Mutating an antibody Fv against bacterial phenolic acid decarboxylase

Target sequence: MKMDCRTLADFLGMHFIYTYDNGWEYELYVKNSHTIDYRIHGGMVAGRWVKNQEVDLVQLIEGVFKITWTEPTGTDVALDFMPCEKRVHGMIFFPKLGT

Starting Fv: VH: EVQLVQSGAEVKKPGESLKISCKGSGYTFTDYWMGWVRQMPGKGLEWMGIIYPDDSDTRYSPSFQGQVTISADKSISTAYLQWSSLKASDTAMYYCARLGHDFGLGIFFAYWGQGTLVTVSS VL: QSVLTQPPSVSGAPGQRVTISCTGSSSNSGIPNNYHWYQQLPGTAPKLLIYGVSRRASGVPDRFSGSKSGTSASLAITGLQSEDEADYYCQSDDRSRNAIVFGGGTKLTVL

In silico complex, binder last:
């Protein structure tokens, strides 16, 4: 049985909804192999998409994908997706002050 | 270079209408929220509301809901703040400010207009 | 309902270090990098000074720094100069009301 979560082709076009440790619910859309859209489902601008965020996307192993990008502010985001297990794990790295 | 240029100072009487403007340049106007902030003479900053110009999604501070109208004309990259009937208590400096956004840092006012002084007196 | 408390004023002599506090009292929990600072020089528009608690905006000297402990944020200014005389505002979200909130502002006087 083919599971629709194992390959890069399966991963493209997926939507992920998850709660980050800041308490907000995020939605991330894997638009293509180098672009995502995301939105926050809480706060003042809830529901509004941030479109066409350029990313690096790599399949680490079957069913495990890493997406990384740098926000215009310099914030680095790294998210690991395991769609078959309905799991997301991520880190946000804030740039050093004054560097 | 992001620039927000506001319309000039206004002197009005109570009961008159007014529409002030804020023209954005140096960025894609429809990609960012624009906010309005009031500063009464000698007082602090008060956010009034925000608008997403692409589709005019508009969200007001509870203190200003129903007191002003925020709008935008994306064809000329301009946001507006409007009163149908001014009061003396509307005397203040009004700033537009373009919001910044960040995946983890939330919402902040990244760029500010020069301000529009509105004076309402009998 | 405004829940960001700042001292109304602080003062310092040239070359000294001053700090300005911004204390959230209820609804601002859950987003630890959710404090931003603005400088308003006399007769001018505010400008972004610090965002995300500790990040300096473009062109802001490194003698300005931000920090946070719990629900309290601090702006520190070292090597105080006369041009630093201004009003300083902190800002955050009120997540429970989906609202943006400013602190009441702090007037910095350089002696």
């Amino acid at each position: 049985m083919k599971m629709d979560c194992r390959t890069l082709a399966d991963f493209l076009g997926m939507h992920f909804i998850y709660t980050y440790d800041n308490g907000w619910e995020y939605e991330l859309y894997v638009k293509n192999s180098h672009t995502i859209d995301y939105r926050i489902h809480g706060g003042m601008v809830a529901g509004r998409w941030v479109k066409n965020q350029e990313v690096d996307l790599v399949q680490l192993i079957e069913g495990v994908f890493k997406i990384t990008w740098t926000e215009p502010t310099g914030t680095d985001v790294a998210l690991d997706f395991m769609p078959c297990e309905k799991r997301v794990h991520g880190m946000i790295f804030f740039p050093k002050l004054g560097t | 270079e992001v620039q927000l240029v506001q319309s000039g100072a206004e002197v009005k009487k109570p009961g008159e209408s007014l529409k002030i403007s804020c023209k954005g340049s140096g960025y894609t106007f429809t990609d960012y929220w624009m906010g309005w902030v009031r500063q009464m003479p000698g007082k602090g900053l008060e956010w009034m509301g925000i608008i997403y110009p692409d589709d005019s999604d508009t969200r007001y501070s509870p203190s200003f809901q129903g007191q002003v109208t925020i709008s935008a004309d994306k064809s000329i990259s301009t946001a507006y703040l409007q009163w149908s009937s001014l009061k003396a208590s509307d005397t203040a400096m009004y700033y537009c400010a373009r919001l910044g956004h960040d995946f983890g840092l939330g919402i902040f006012f990244a760029y500010w207009g020069q301000g529009t002084l509105v004076t309402v007196s009998s | 309902q405004s829940v960001l408390t700042q001292p109304p004023s602080v003062s310092g002599a040239p070359g000294q270090r001053v700090t300005i506090s911004c204390t959230g009292s209820s609804s601002n929990s859950g987003i630890p990098n959710n404090y931003h600072w603005y400088q308003q020089l006399p007769g001018t528009a505010p400008k972004l000074l610090i965002y995300g608690v500790s990040r300096r905006a473009s062109g802001v000297p490194d003698r300005f720094s931000g920090s946070k402990s719990g629900t309290s944020a601090s702006l520190a200014i070292t090597g105080l100069q006369s041009e630093d005389e201004a009003d300083y505002y902190c800002q955050s979200d009120d997540r429970s009301r989906n609202a943006i909130v400013f602190g009441g502002g702090t007037k910095l006087t350089v002696l």

In the starting complex, CDR-H3 reaches onto target strands bearing Tyr26, Tyr38, Trp69 and Glu71. Both antibody chains meet the target loop around Met44 and Arg48, while CDR-L2 lies against Phe94 and Leu97. Antibody residues are marked VH or VL and numbered sequentially along each chain; unmarked residues belong to the target. All structures and effects described here come from computation and not from experiment.

Q: VH Ile107 in CDR-H3 rests against Val45. How should VH p.Ile107Glu be ranked against the starting design in predicted binding?

A: Far above it, and this becomes the working design. The glutamate keeps the Val45 contact, reaches Gly43 and Met44, and hydrogen-bonds to the Met44 backbone. VH Leu99 also settles against Met44. The gain may come from offering the loop's backbone a polar partner, which isoleucine's side chain cannot do.

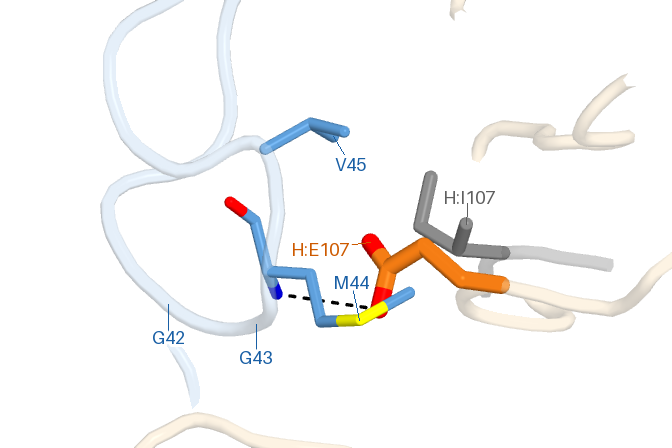
VH p.Ile107Glu beside Gly42 through Val45, with the old side chain gray, the new one orange and target residues blue. The close-ups each come from a single predicted structure, whose polar contacts are dashed; the discussion ignores those that don't recur across predictions.

Q: VH Trp33 in CDR-H1 lies against Val45 and Arg48, and VL Ile100 in CDR-L3 against Met44. Judge VH p.Trp33Glu with VL p.Ile100Phe: does predicted binding drop?

A: Yes, it drops, and neither is kept. The phenylalanine still meets Met44, but the glutamate touches only Val45. Losing the broad indole surface against Arg48 is a plausible cost, though either mutation could be responsible.

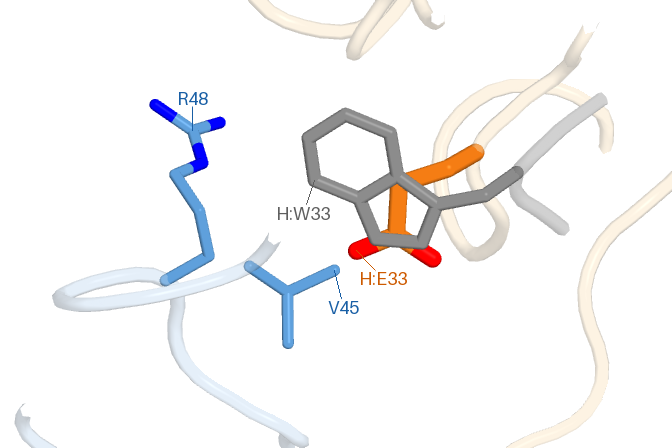
VH p.Trp33Glu with Val45 and Arg48.

Q: VH Asp102 in CDR-H3 hydrogen-bonds to Thr73 and Thr75, close to the like-charged Glu71. VL Arg55 in CDR-L2 bonds to the same threonines and touches Phe94. Do VH p.Asp102Thr and VL p.Arg55Tyr strengthen the hold on the target?

A: No, modelled binding gets much weaker, so the working design stands. The new threonine only grazes the target, the tyrosine retains just Phe94, and VH Phe103 loses its backbone hydrogen bond to Tyr26. The lost polar contacts probably outweigh any relief of charge repulsion.

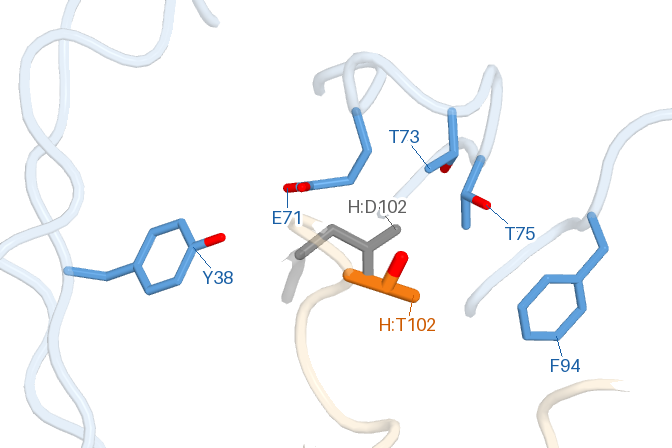
VH p.Asp102Thr among Glu71, Thr73 and Thr75.

Q: In CDR-L3, VL Arg95 hydrogen-bonds to the Asn22 backbone, while VL Ser96 has no lasting contact. Do VL p.Arg95Tyr and VL p.Ser96Tyr disrupt association?

A: No, association is predicted to improve, and both join the working design. VL Tyr95 fits against Trp24, Ile40, His41 and Gly42, hydrogen-bonds to the Glu25 backbone, and pairs its own backbone with that of Gly43. VL Tyr96 merely brushes Gly23. This suggests that VL Tyr95, a flat ring with a polar tip, contributes more, although neither mutation is tested alone.

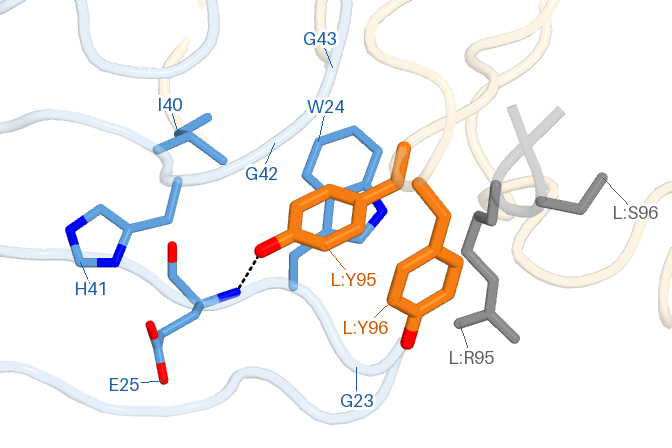
VL p.Arg95Tyr and VL p.Ser96Tyr with Gly23 through Glu25 and Ile40 through Gly43.

Q: VH Asp57 in CDR-H2 lies against Arg48 and forms a salt bridge with it. Is VH p.Asp57Glu expected to bind less or more avidly than the working design?

A: About equally avidly, and the aspartate stays. The longer glutamate preserves the salt bridge, and its extra reach apparently adds nothing.

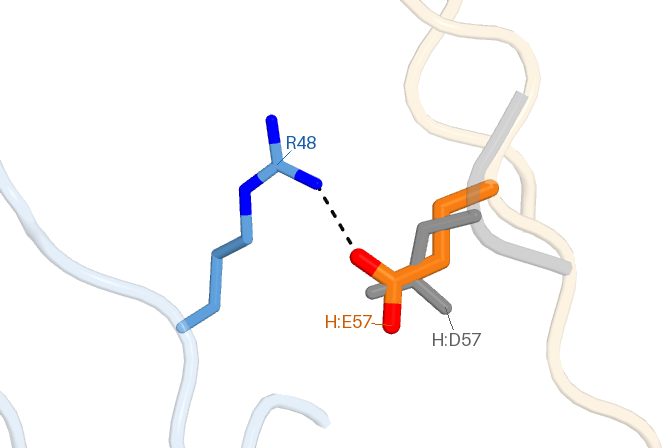
VH p.Asp57Glu with Arg48.

Q: VH Tyr52 in CDR-H2 leans on Arg48, and VH Gly106 in CDR-H3 grazes Trp24. Where does VH p.Tyr52Phe with VH p.Gly106Leu rank in predicted binding?

A: Below the working design, so the pair is set aside. The phenylalanine keeps Arg48 and the leucine finds Phe94, but VH Phe103 loses its contacts with Tyr26 and Trp69. That rearrangement may be the cost, though it cannot be assigned to either mutation.

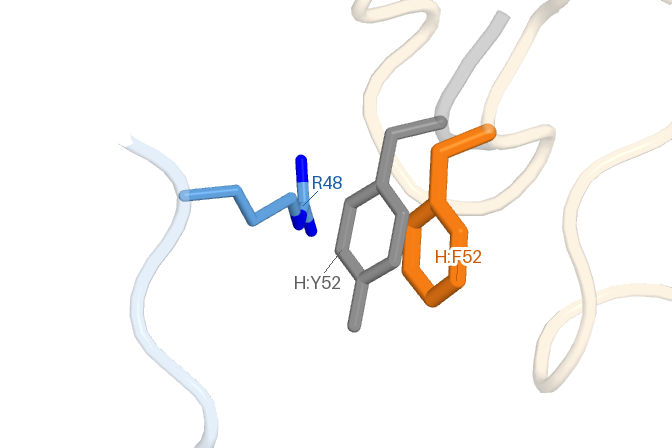
VH p.Tyr52Phe with Arg48.

Q: VH Asp55 in CDR-H2 forms a salt bridge with Arg48, while VL Tyr95 sits against Trp24 and Ile40 and bonds to the Glu25 backbone. Judge VH p.Asp55Arg with VL p.Tyr95Trp: does computed binding drop?

A: Yes, it drops sharply, and both are discarded. The arginine gives up the salt bridge and brings positive charge near Lys51. The tryptophan preserves the ring contacts but lacks the bond to Glu25. Charge reversal and loss of the hydroxyl may both contribute.

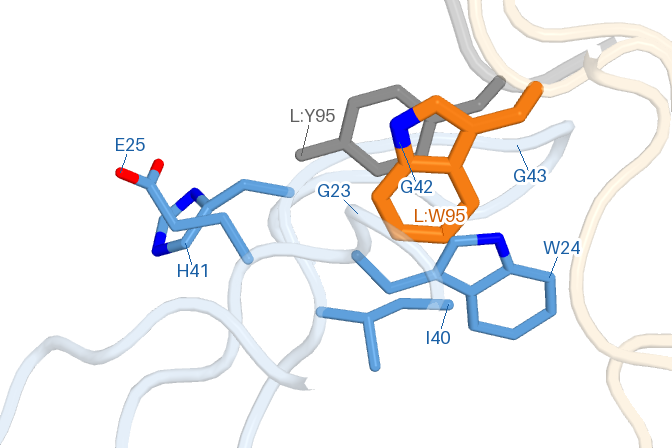
VL p.Tyr95Trp with Trp24, Glu25 and Ile40 through Gly43.

Q: VH Asp57 pairs with Arg48, and VL Tyr95 bridges Trp24 and the stretch from Ile40 to Gly43. Do VH p.Asp57Asn and VL p.Tyr95Lys strengthen the antibody's hold?

A: No, predicted binding gets far weaker, and the working design is unchanged. Neither new residue keeps a stable contact. Asparagine lacks the charge for a salt bridge, and flexible lysine is presumably a poor substitute for a ring, but their shares of the loss are unknown.

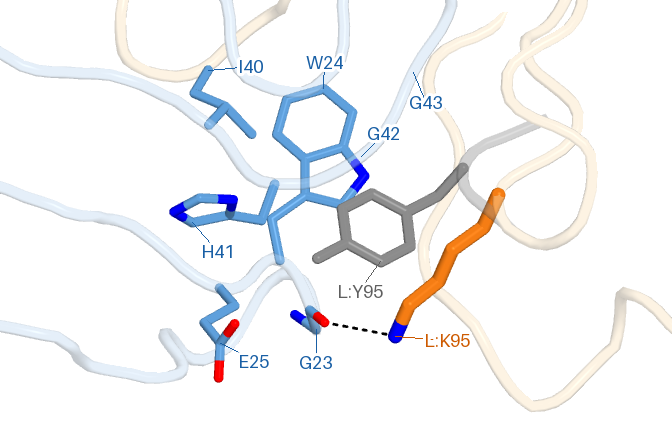
VL p.Tyr95Lys with Trp24, Glu25 and Ile40 through Gly43.

Q: VH Asp102 hydrogen-bonds to Thr73 and Thr75 from its place beside Glu71. Does VH p.Asp102Gly disrupt association?

A: Yes, modelled association suffers, so the aspartate remains. Glycine scarcely reaches Glu71 and loses the threonine bonds. This single mutation suggests that those bonds, and perhaps a less flexible loop, are worth the nearby negative charge.

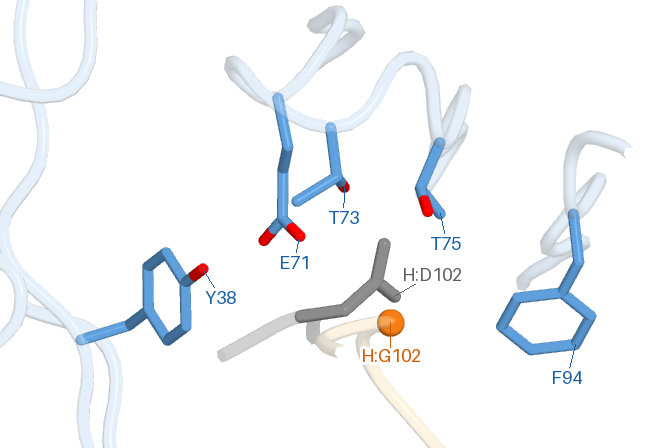
VH p.Asp102Gly among Glu71, Thr73 and Thr75.

Q: VH Leu99, at the start of CDR-H3, touches Met44. Would you expect VH p.Leu99Phe to bind less or more avidly?

A: Less avidly, by prediction, and leucine is retained. The ring still touches Met44, while nearby contacts are both gained and lost. Extra bulk may unsettle the fit around this loop, but the contacts give no clear explanation.

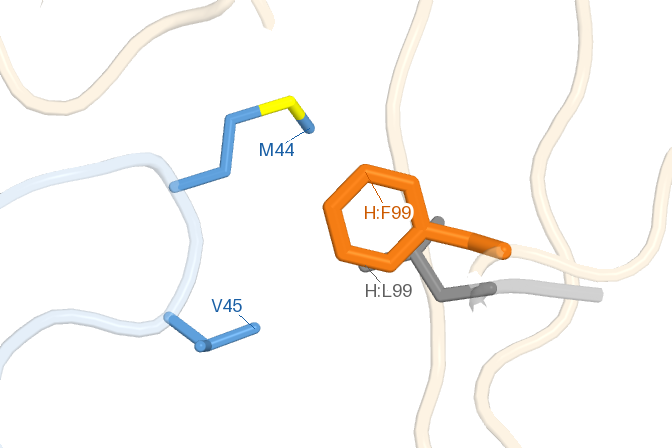
VH p.Leu99Phe with Met44 and Val45.

Q: VH Gly104 in CDR-H3 skims Tyr26, Ile92 and Phe94. VL Arg55 bonds to Thr73 and Thr75 and lies along Phe94, Pro95 and Leu97. How should VH p.Gly104Lys with VL p.Arg55Trp be ranked in predicted binding?

A: About level with the working design, and neither is adopted. The lysine forms a salt bridge with Asp21 and touches Ile92. The tryptophan covers Phe94 through Leu97 but gives up the threonine bonds, so gains and losses may cancel.

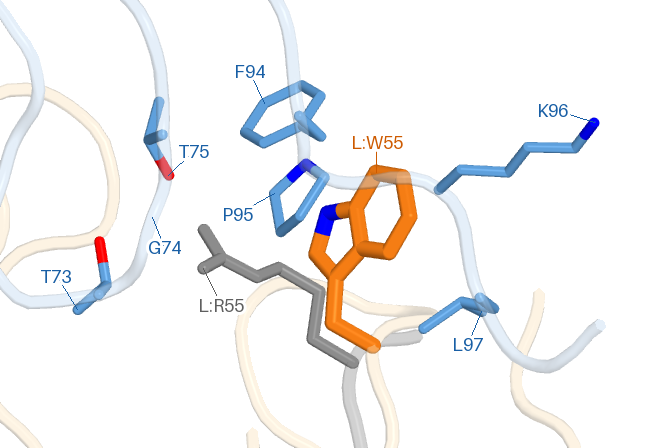
VL p.Arg55Trp with Thr73, Thr75 and Phe94 through Leu97.

Q: In CDR-H3, VH Leu99 meets Met44 and VH Phe108 just reaches Thr73. Judge VH p.Leu99Phe with VH p.Phe108Tyr: does modelled binding drop?

A: Yes, it falls, and the pair is left behind. VH Phe99 keeps Met44 and VH Tyr108 meets Leu97, but VH Phe103 loses its backbone bond to Tyr26. Since VH p.Leu99Phe is unfavorable alone, the tyrosine need not be at fault.

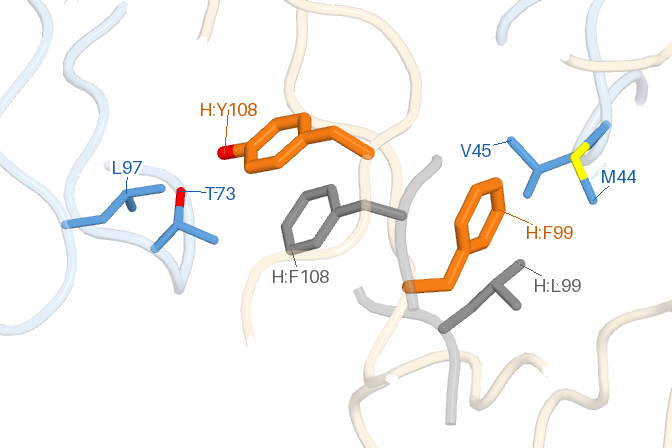
VH p.Leu99Phe and VH p.Phe108Tyr with Met44, Val45, Thr73 and Leu97.

Q: VH Glu107 now rests against Met44 and Val45. Does VH p.Glu107Leu strengthen the hold on the target?

A: No, computed binding gets weaker, and glutamate stays. Leucine touches the same residues, so these contacts do not explain the loss. Glutamate outperforming both isoleucine and leucine suggests a preference for its polar end, although its bond to the Met44 backbone appears in only some models.

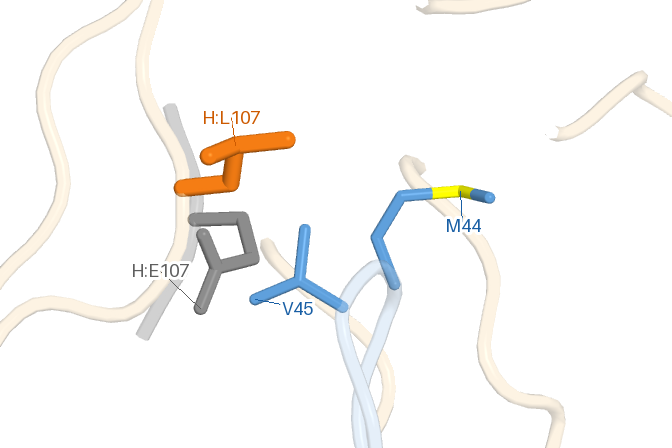
VH p.Glu107Leu with Met44 and Val45.

Q: VH Asp57 has its salt bridge to Arg48, and VH Gly106 lightly touches Trp24. Do VH p.Asp57Trp and VH p.Gly106Trp disrupt association?

A: No, predicted association is roughly unaffected, and the working design stands. The antibody shifts on the target, with VH Trp57 against Val45 and Arg48 and VH Trp106 against Phe94. New packing may offset the lost salt bridge, though the shift makes individual effects hard to read.

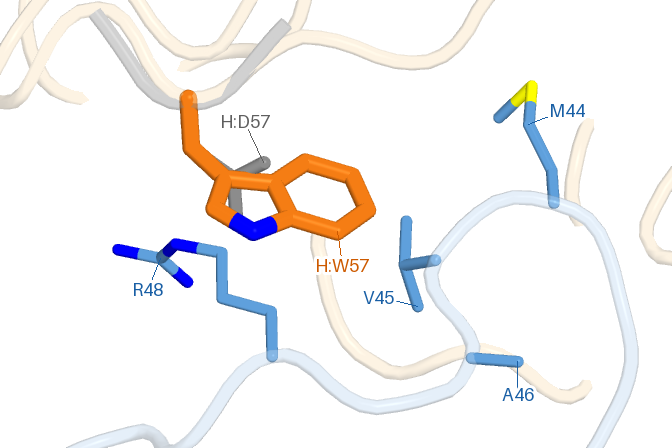
VH p.Asp57Trp with Met44, Val45, Ala46 and Arg48, the old binder overlaid on the new pose.

Q: VH Phe103 in CDR-H3 nestles among Tyr26, Tyr38, Trp69, Glu71, Val77 and Ile92. Does VH p.Phe103Val bind less or more avidly in the prediction?

A: About equally avidly, and phenylalanine is kept. Valine no longer reaches Trp69, Val77 or Ile92, but it still touches Tyr38 and keeps backbone hydrogen bonds to Tyr26 and Glu71. Backbone placement may matter more here than filling the pocket.

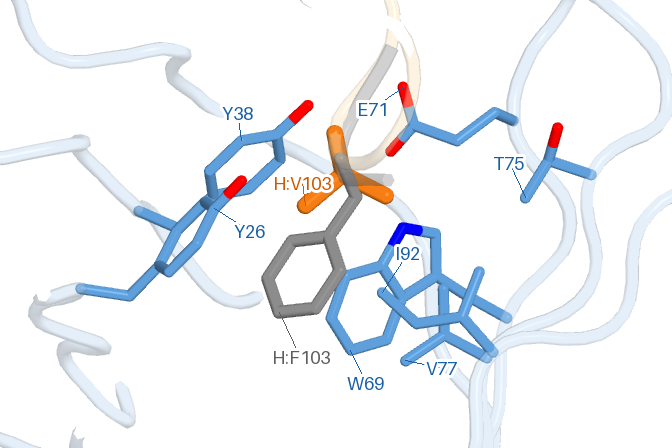
VH p.Phe103Val among Tyr26, Tyr38, Trp69, Glu71, Val77 and Ile92.

Q: In CDR-H3, VH Gly100 has no persistent contact and VH Gly106 grazes Trp24. How should VH p.Gly100Phe with VH p.Gly106Leu be ranked in predicted binding?

A: Above the working design, and both are carried forward. The phenylalanine lies against Thr73, Phe94, Pro95 and Leu97, the leucine meets Phe94, and VH Leu105 trades Phe94 for Trp24 and Ile40. Covering this largely hydrophobic patch probably helps. The same leucine appears in the unfavorable pairing with VH p.Tyr52Phe, so its own contribution is uncertain.

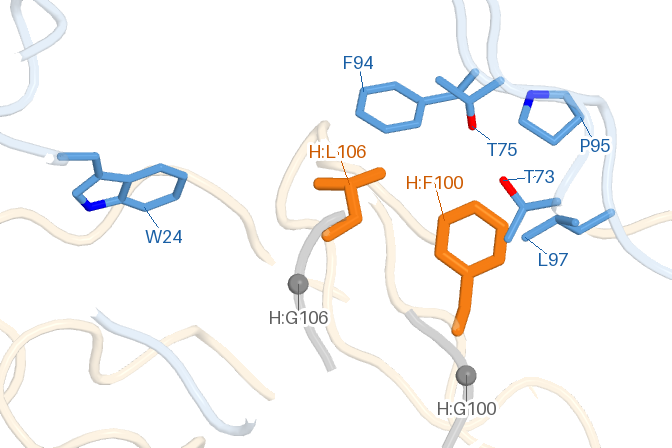
VH p.Gly100Phe and VH p.Gly106Leu with Trp24, Thr73, Phe94, Pro95 and Leu97.

The best design overall combines VH p.Gly100Phe, VH p.Gly106Leu, VH p.Ile107Glu, VL p.Arg95Tyr and VL p.Ser96Tyr. It is predicted to bind far better than the start, through a confidently modelled interface.

Final Fv: VH: EVQLVQSGAEVKKPGESLKISCKGSGYTFTDYWMGWVRQMPGKGLEWMGIIYPDDSDTRYSPSFQGQVTISADKSISTAYLQWSSLKASDTAMYYCARLFHDFGLLEFFAYWGQGTLVTVSS VL: QSVLTQPPSVSGAPGQRVTISCTGSSSNSGIPNNYHWYQQLPGTAPKLLIYGVSRRASGVPDRFSGSKSGTSASLAITGLQSEDEADYYCQSDDYYRNAIVFGGGTKLTVL

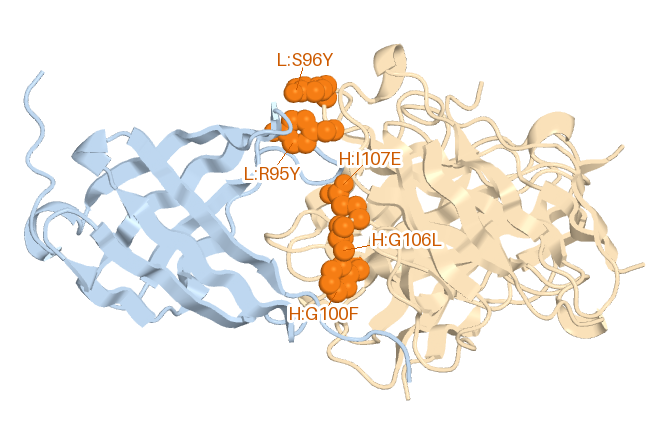
The whole final complex, with the target pale blue, the binder pale orange and side chains that differ from the start as orange spheres.

The predictions favor polar partners for the target's loops: glutamate at VH 107 beside Met44, and aspartate at VH 102 for Thr73 and Thr75. They also favor tyrosine at VL 95 against Trp24, and phenylalanine at VH 100 with leucine at VH 106 over Phe94, although that evidence comes from paired mutations. Around Arg48, the preferred arrangement retains aromatic VH Trp33 and VH Tyr52 with acidic VH Asp55. There is more latitude at VH 57, which accepts glutamate, and at VH 103, where valine does about as well as phenylalanine.

They disfavor leucine or isoleucine at VH 107, phenylalanine at VH 99 and glycine at VH 102. Paired mutations also caution against threonine at VH 102, glutamate at VH 33, positive charge at VH 55 and lysine at VL 95.